Client: The target is putative Rpb8-PA from Monocercomonoides exilis: MSTRAIISDIFLVTAVDSEGKRFKSVSRIEAKSDSFDFRLRLDYNCDIYNLPLGQSFSLAISPITDETLIPSYDYVMSGTVFKEEFEKPDKLVLYASFGGLLMELVGLAPHLEKIVQDDEIYLLIKKI

The starting minibinder, 64 residues long, is: MLEEIKKYFKNPKIYIRLDGEMKTIDELKKLDKEHIVESVKEIYEHFVGDYIPTEEELEEFLKN

In silico complex, binder last:
Amino acid sequence: MSTRAIISDIFLVTAVDSEGKRFKSVSRIEAKSDSFDFRLRLDYNCDIYNLPLGQSFSLAISPITDETLIPSYDYVMSGTVFKEEFEKPDKLVLYASFGGLLMELVGLAPHLEKIVQDDEIYLLIKKI
Amino acid sequence: MLEEIKKYFKNPKIYIRLDGEMKTIDELKKLDKEHIVESVKEIYEHFVGDYIPTEEELEEFLKN
């Protein structure tokens, strides 16, 4: 049985804590994707996982109702989308909170348009 | 009102692979209060622009 992620791509970390590190257990990364031209800013728990500058990782987003992808990844957290807005006519920005860890994901509208405000999601990460 | 954004701070489910085994982590460690306040401000800015919650609003939010 195959469950389809809403998005799935390979990302490369391009910056780590570029505005300074304000909280010990949290890092904010910036990353760009390989196939679908996503741009990402993401807070994550750096006490239990590490995404250093130059690290490639697989990232997927799935609905909270679908847990079939979880065994295939190494770091997974659940959260809620708090806003989605157009950056340009063809680009959407998706904002989510994972209990206070924040995400900003920019991508082409067809890839992101099915995710709407208040949707609950999993963010799934695996180093490559 | 800050009550509208409380759902964005519910404790996440977290899974982490350790030694080849996937483990769930009960989130007992909360972000410190300063981090929560900064996240509240960042989220709220997306809804109302440059509105800054009052001290009373933040105190009530942090109580819950």

How does it sit?

Consultant: All structures and binding changes here come from a prediction model's assessment of each interface, not from measurement. Binder K13, Y15 and R17 pair backbones with the target strand spanning D74 to S78. In the binder's first helix, Y8 rests on target T80 and F82. Its second helix runs from target F23 past G100 and L102 to F82. The best design so far serves as the template for each trial.

Client: Is swapping H to F at position 35 with K to I at position 41 a gain, loss or neutral?

Consultant: A predicted loss. H35 lies against target F23 and V26, while K41 has no stable partner. The variant cannot be placed reliably, leaving the cause unclear.

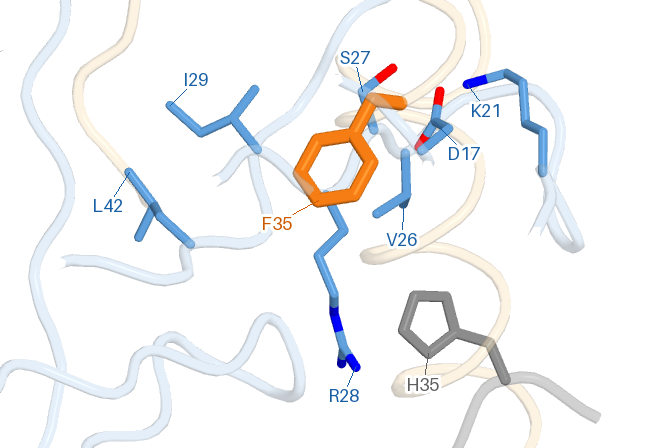
H to F at position 35, overlaid on the earlier pose near target V26 and R28, with the old side chain gray, the new orange and target residues blue. Each close-up shows one of several predicted models, with close polar atoms joined by dashes; the text follows the consensus of the predictions, so the two can differ.

Client: Does H to F at position 35 with F to V at position 47 damage the interface?

Consultant: No, binding is predicted to benefit, and this becomes the template. F35 keeps target F23 and V26 and adds D43, G100 and L101, plausibly suiting this largely nonpolar patch. The smaller V47 keeps target F82 but releases Q117. Neither swap earns sole credit.

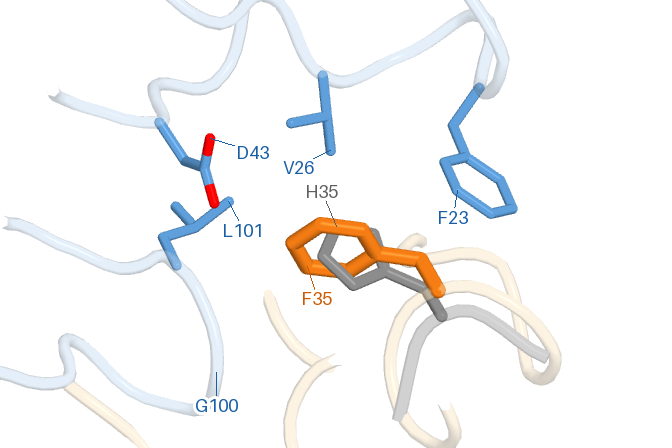
H to F at position 35, among target F23, V26 and L101.

Client: Which binds more tightly, the template or K to R at position 13 with F to N at position 35?

Consultant: The template, by prediction. R13 preserves the salt bridge to target E67, but the small, polar N35 retains only target F23. That lost packing is the likelier cause.

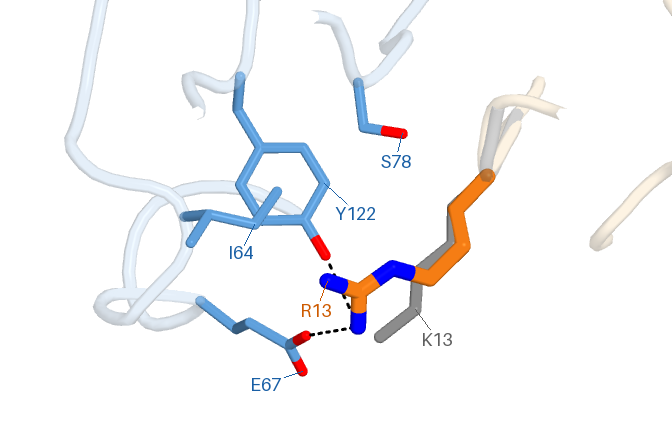
K to R at position 13, near target E67, S78 and Y122.

Client: How would you label E to L at position 34 with F to Y at position 35?

Consultant: A large predicted loss, with no dependable pose. E34 only grazes target F23. Tyrosine's hydroxyl may fit poorly where F35 packs, but L34 could also be responsible.

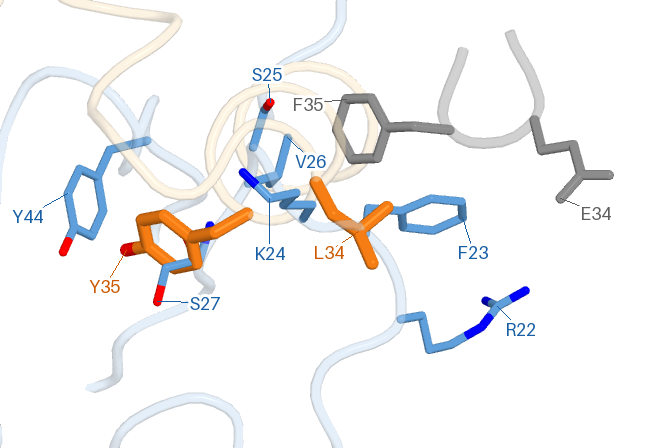
E to L at position 34 and F to Y at position 35, overlaid on the earlier pose near target F23 and V26.

Client: Is K to Y at position 13 with I to L at position 14 harmful?

Consultant: Yes, predicted binding suffers. L14 settles against target I48 and Y75. Y13 keeps the backbone bonds to target S78 but loses E67 and Y122, suggesting the positive side chain matters.

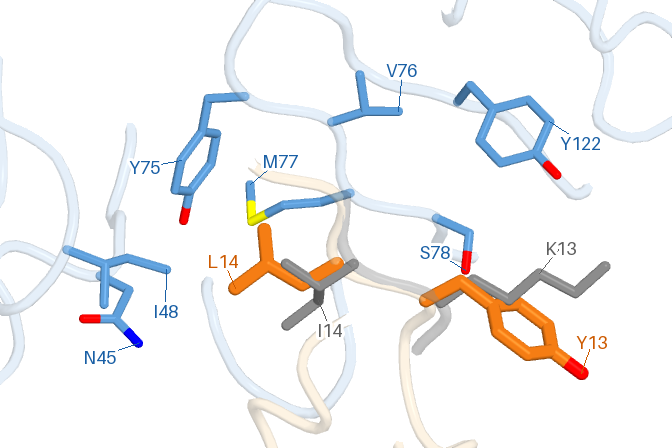
K to Y at position 13 and I to L at position 14, near target I48, Y75 and S78.

Client: How does L to F at position 28 with I to V at position 43 compare with the template?

Consultant: The variant is predicted to bind more tightly and replaces it. Loop residue 28 still meets target G99, and helix residue 43 still meets target F82 and L102, so contacts don't explain the gain.

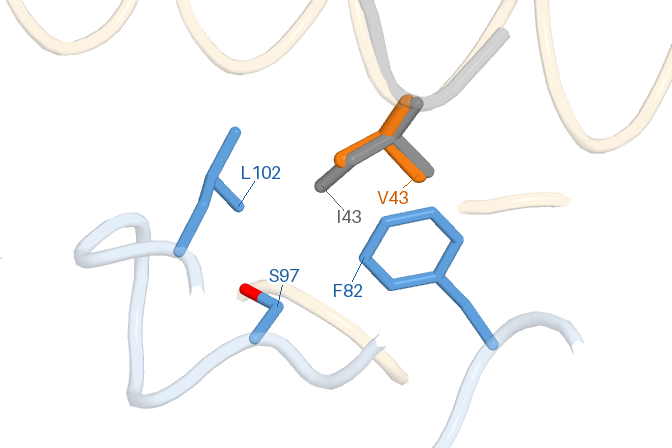
I to V at position 43, beside target F82 and L102.

Client: Gain, loss or neutral for D to E at position 32 with E to D at position 34?

Consultant: Neutral in the model, so the template stays. Both remain acidic and against target F23, apparently tolerating the changed lengths.

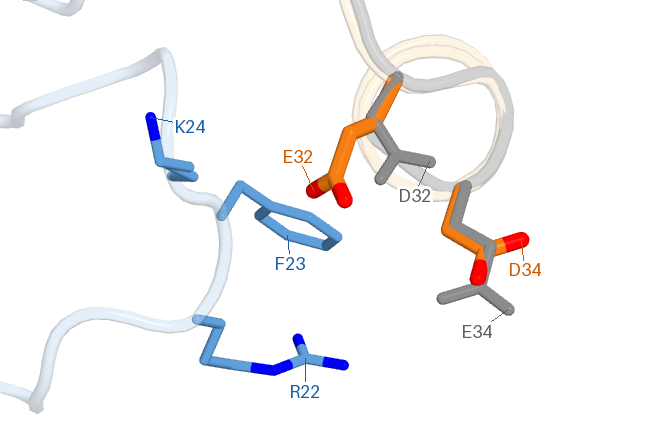
D to E at position 32 and E to D at position 34, near target F23.

Client: Does F to Y at position 9 with F to L at position 28 hurt?

Consultant: Yes, predicted binding falls sharply. Y9 still touches target G100, but L28 loses target G99, and contacts with target Y49, F23 and R22 disappear elsewhere. Either the added hydroxyl or the removed ring could be responsible.

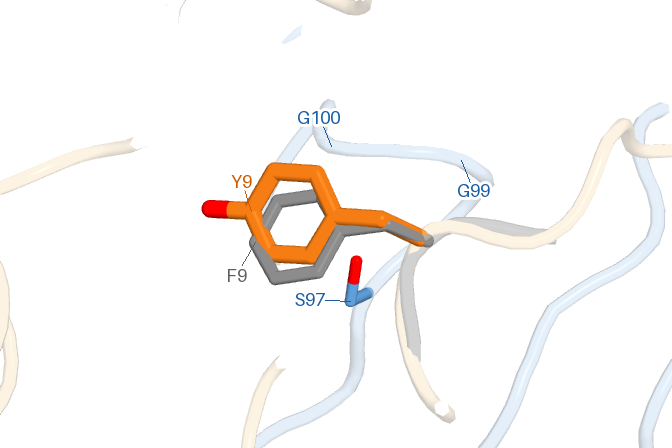
F to Y at position 9, near target G99 and G100.

Client: Which is tighter, the template or E to W at position 27 with F to N at position 35?

Consultant: The model favors the template. W27 gains packing on target N45 and L101, but N35 again holds only target F23. The new ring apparently cannot compensate.

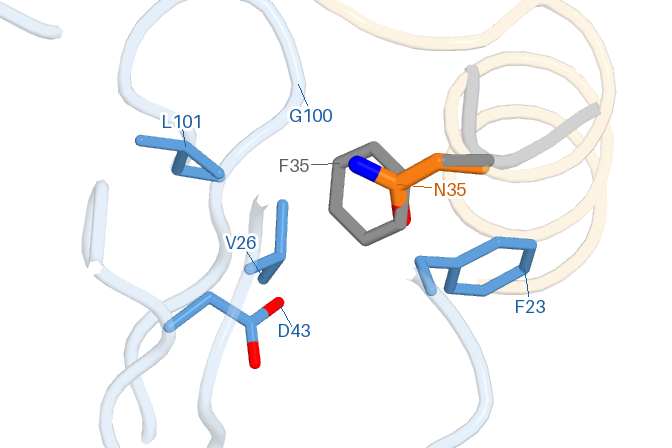
F to N at position 35, near target F23, V26 and L101.

Client: How do you classify K to R at position 10 with I to V at position 16?

Consultant: Predicted neutral, and the template stands. R10 loses the salt bridge to target E120, and the shorter V16 keeps target I48 but leaves Y49 and Y75. Those contacts seem dispensable here.

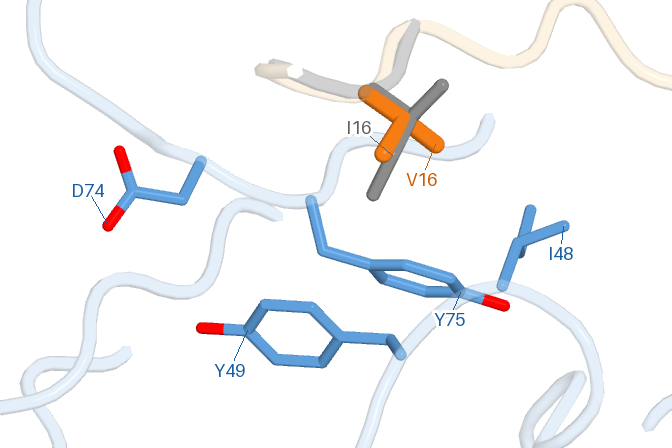
I to V at position 16, near target I48, Y49 and Y75.

Client: Does binding suffer from E to V at position 27 with V to I at position 47?

Consultant: Yes, according to the prediction. Residue 27 loses only a faint touch on target N45, and I47 meets target F82 as V47 does. The contacts offer no clear reason.

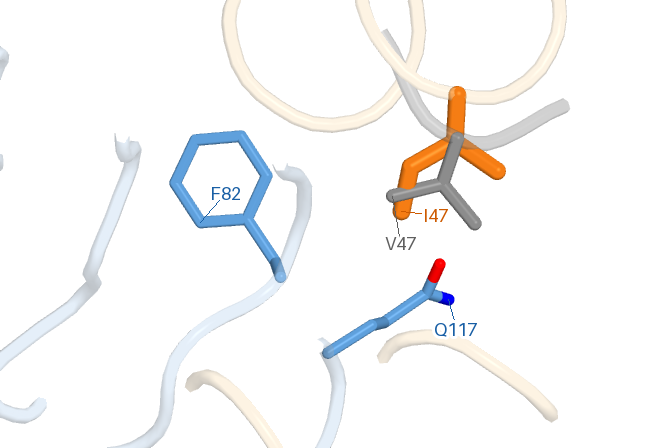
V to I at position 47, near target F82 and Q117.

Client: Which binds better, the template or I to L at position 36 with L to I at position 58?

Consultant: The variant, by prediction, making it the new template. Residue 36 still just brushes target G99 and G100, and residue 58, in the third helix, has no lasting target contact. Any benefit may come through the binder's own packing.

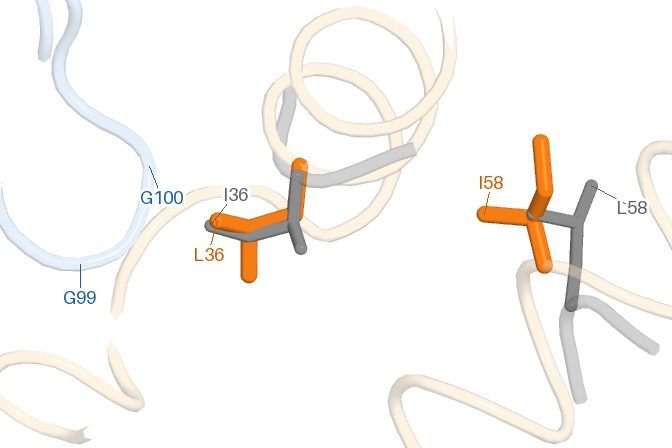
I to L at position 36 and L to I at position 58, with target G99 and G100.

Client: What label fits E to P at position 27 with E to T at position 42?

Consultant: A computed loss. P27 stays off the target and T42 keeps target L102, yet binder K13 loses target E67 and Y122. Proline's rigidity might shift the fit.

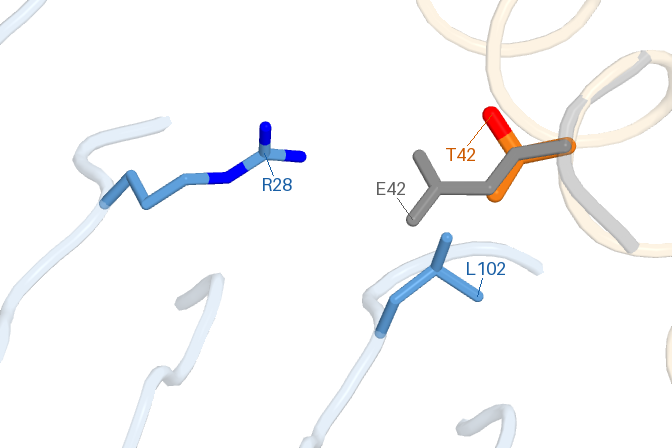
E to T at position 42, near target R28 and L102.

Client: Is F to L at position 28 with F to I at position 35 damaging?

Consultant: Yes, predicted binding weakens. L28 trades target G99 and L101 for I48, while I35 keeps only target F23 and V26. Being hydrophobic seems insufficient without the rings' reach.

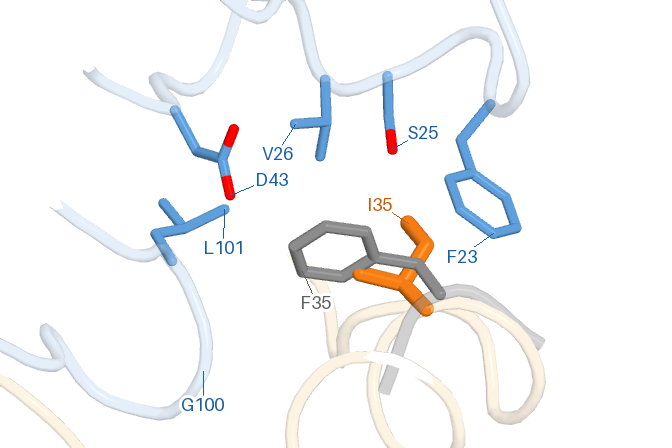
F to I at position 35, near target F23, V26 and L101.

Client: Compare I to V at position 16 plus E to P at position 27 with the template.

Consultant: The template is predicted to bind more tightly. V16 again leaves target Y49 and Y75, P27 stays clear, and binder K13 loses target E67 and Y122. Since V16 is tolerated alongside R10, proline is the stronger suspect.

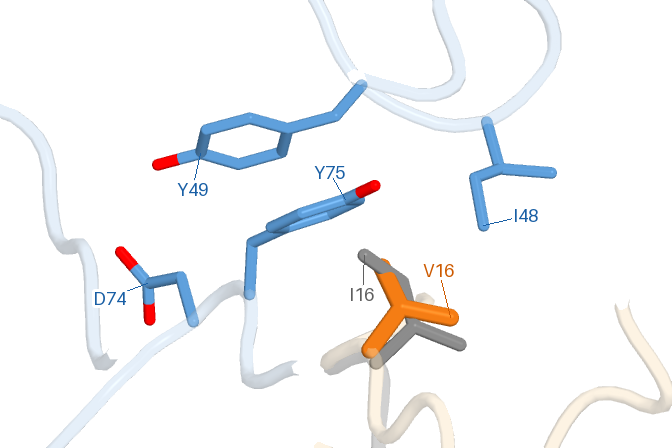
I to V at position 16, beside target I48, Y49 and Y75.

Client: Gain, loss or neutral for N to G at position 11 with I to V at position 16?

Consultant: A modelled loss. G11 newly skims target G99, V16 holds only target I48, and binder K13 again loses target E67 and Y122. Glycine may loosen the loop, though these K13 losses also occur without it.

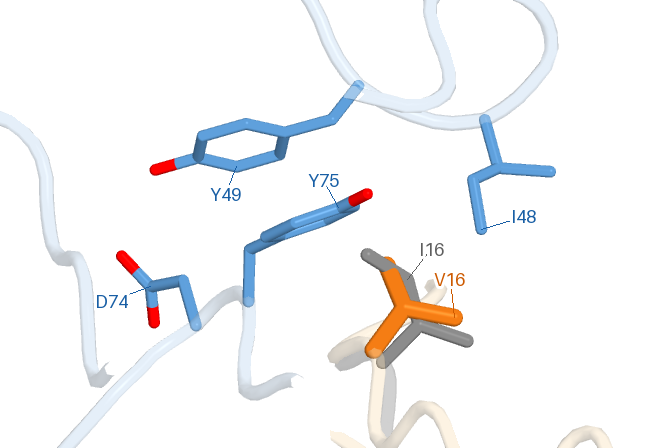
I to V at position 16, with target I48, Y49 and Y75.

Client: Does F to L at position 28 with F to H at position 35 harm the interface?

Consultant: Yes, binding is expected to suffer. L28 keeps target G99 but loses L101. H35 hydrogen-bonds to the backbone of target G100 but gives up D43 and L101. That bond apparently cannot replace the packing.

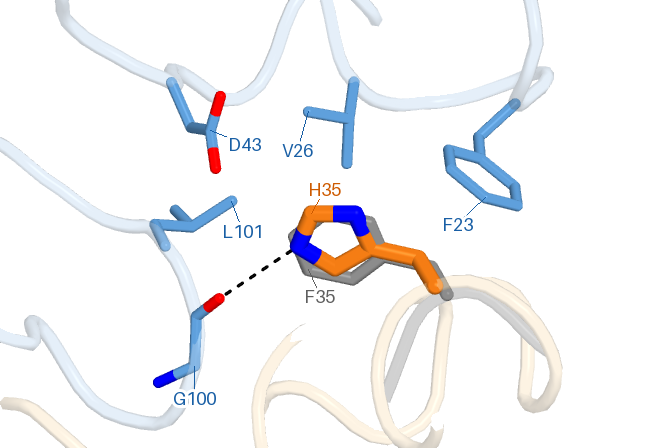
F to H at position 35, near target F23, G100 and L101.

Client: Which holds more tightly, the template or H to L at position 46 with V to N at position 47?

Consultant: The template, by a wide predicted margin, and the variant has no trustworthy pose. H46 lies against target F82, K83 and Y95, and V47 against F82. Removing a ring and adding a polar amide may spoil this aromatic patch.

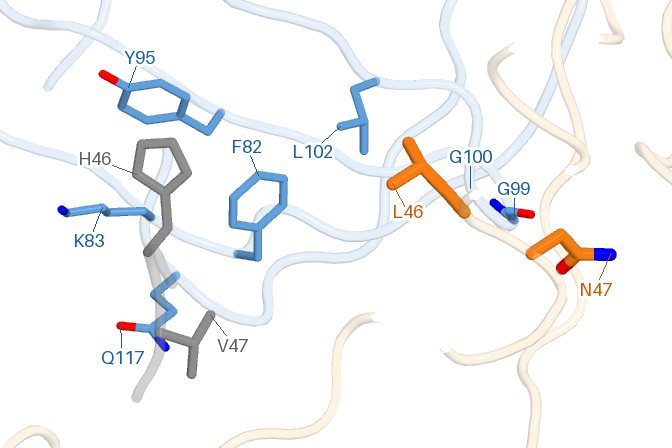
H to L at position 46 and V to N at position 47, overlaid on the earlier pose near target F82, K83 and Y95.

Client: Which design is best overall, and what does this target want?

Consultant: The best carries F28, F35, L36, V43, V47 and I58, with a confidently modelled interface and far better predicted binding than the start: MLEEIKKYFKNPKIYIRLDGEMKTIDEFKKLDKEFLVESVKEVYEHVVGDYIPTEEEIEEFLKN

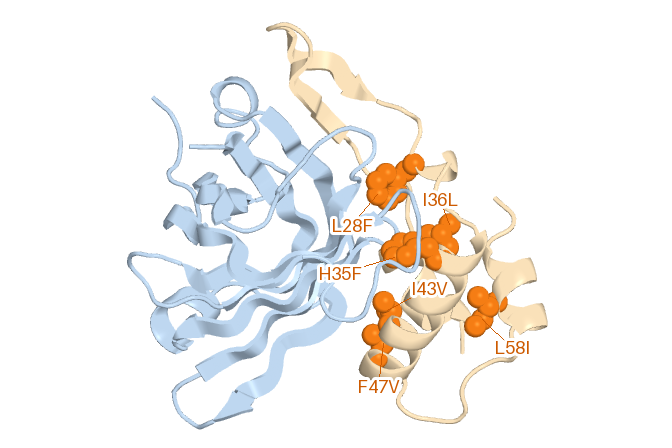
The final complex, with the target pale blue, the binder pale orange and side chains differing from the start as orange spheres.

Consultant: The predictions favor phenylalanine at binder position 35, covering target F23, V26, G100 and L101, and at 28, against target G99 and L101. Around target F82, they favor small nonpolar V43 and V47 beside the H46 ring. Binder Y8, Y15 and R17 supply packing and hydrogen bonds but are never varied, while a positive residue at 13 complements target E67.

The predictions argue against N, Y, I or H at binder position 35, L at 28, Y at 9 or 13, P at 27, G at 11, and L46 with N47. Every swap comes paired, so these preferences are inferences, best supported at 28 and 35.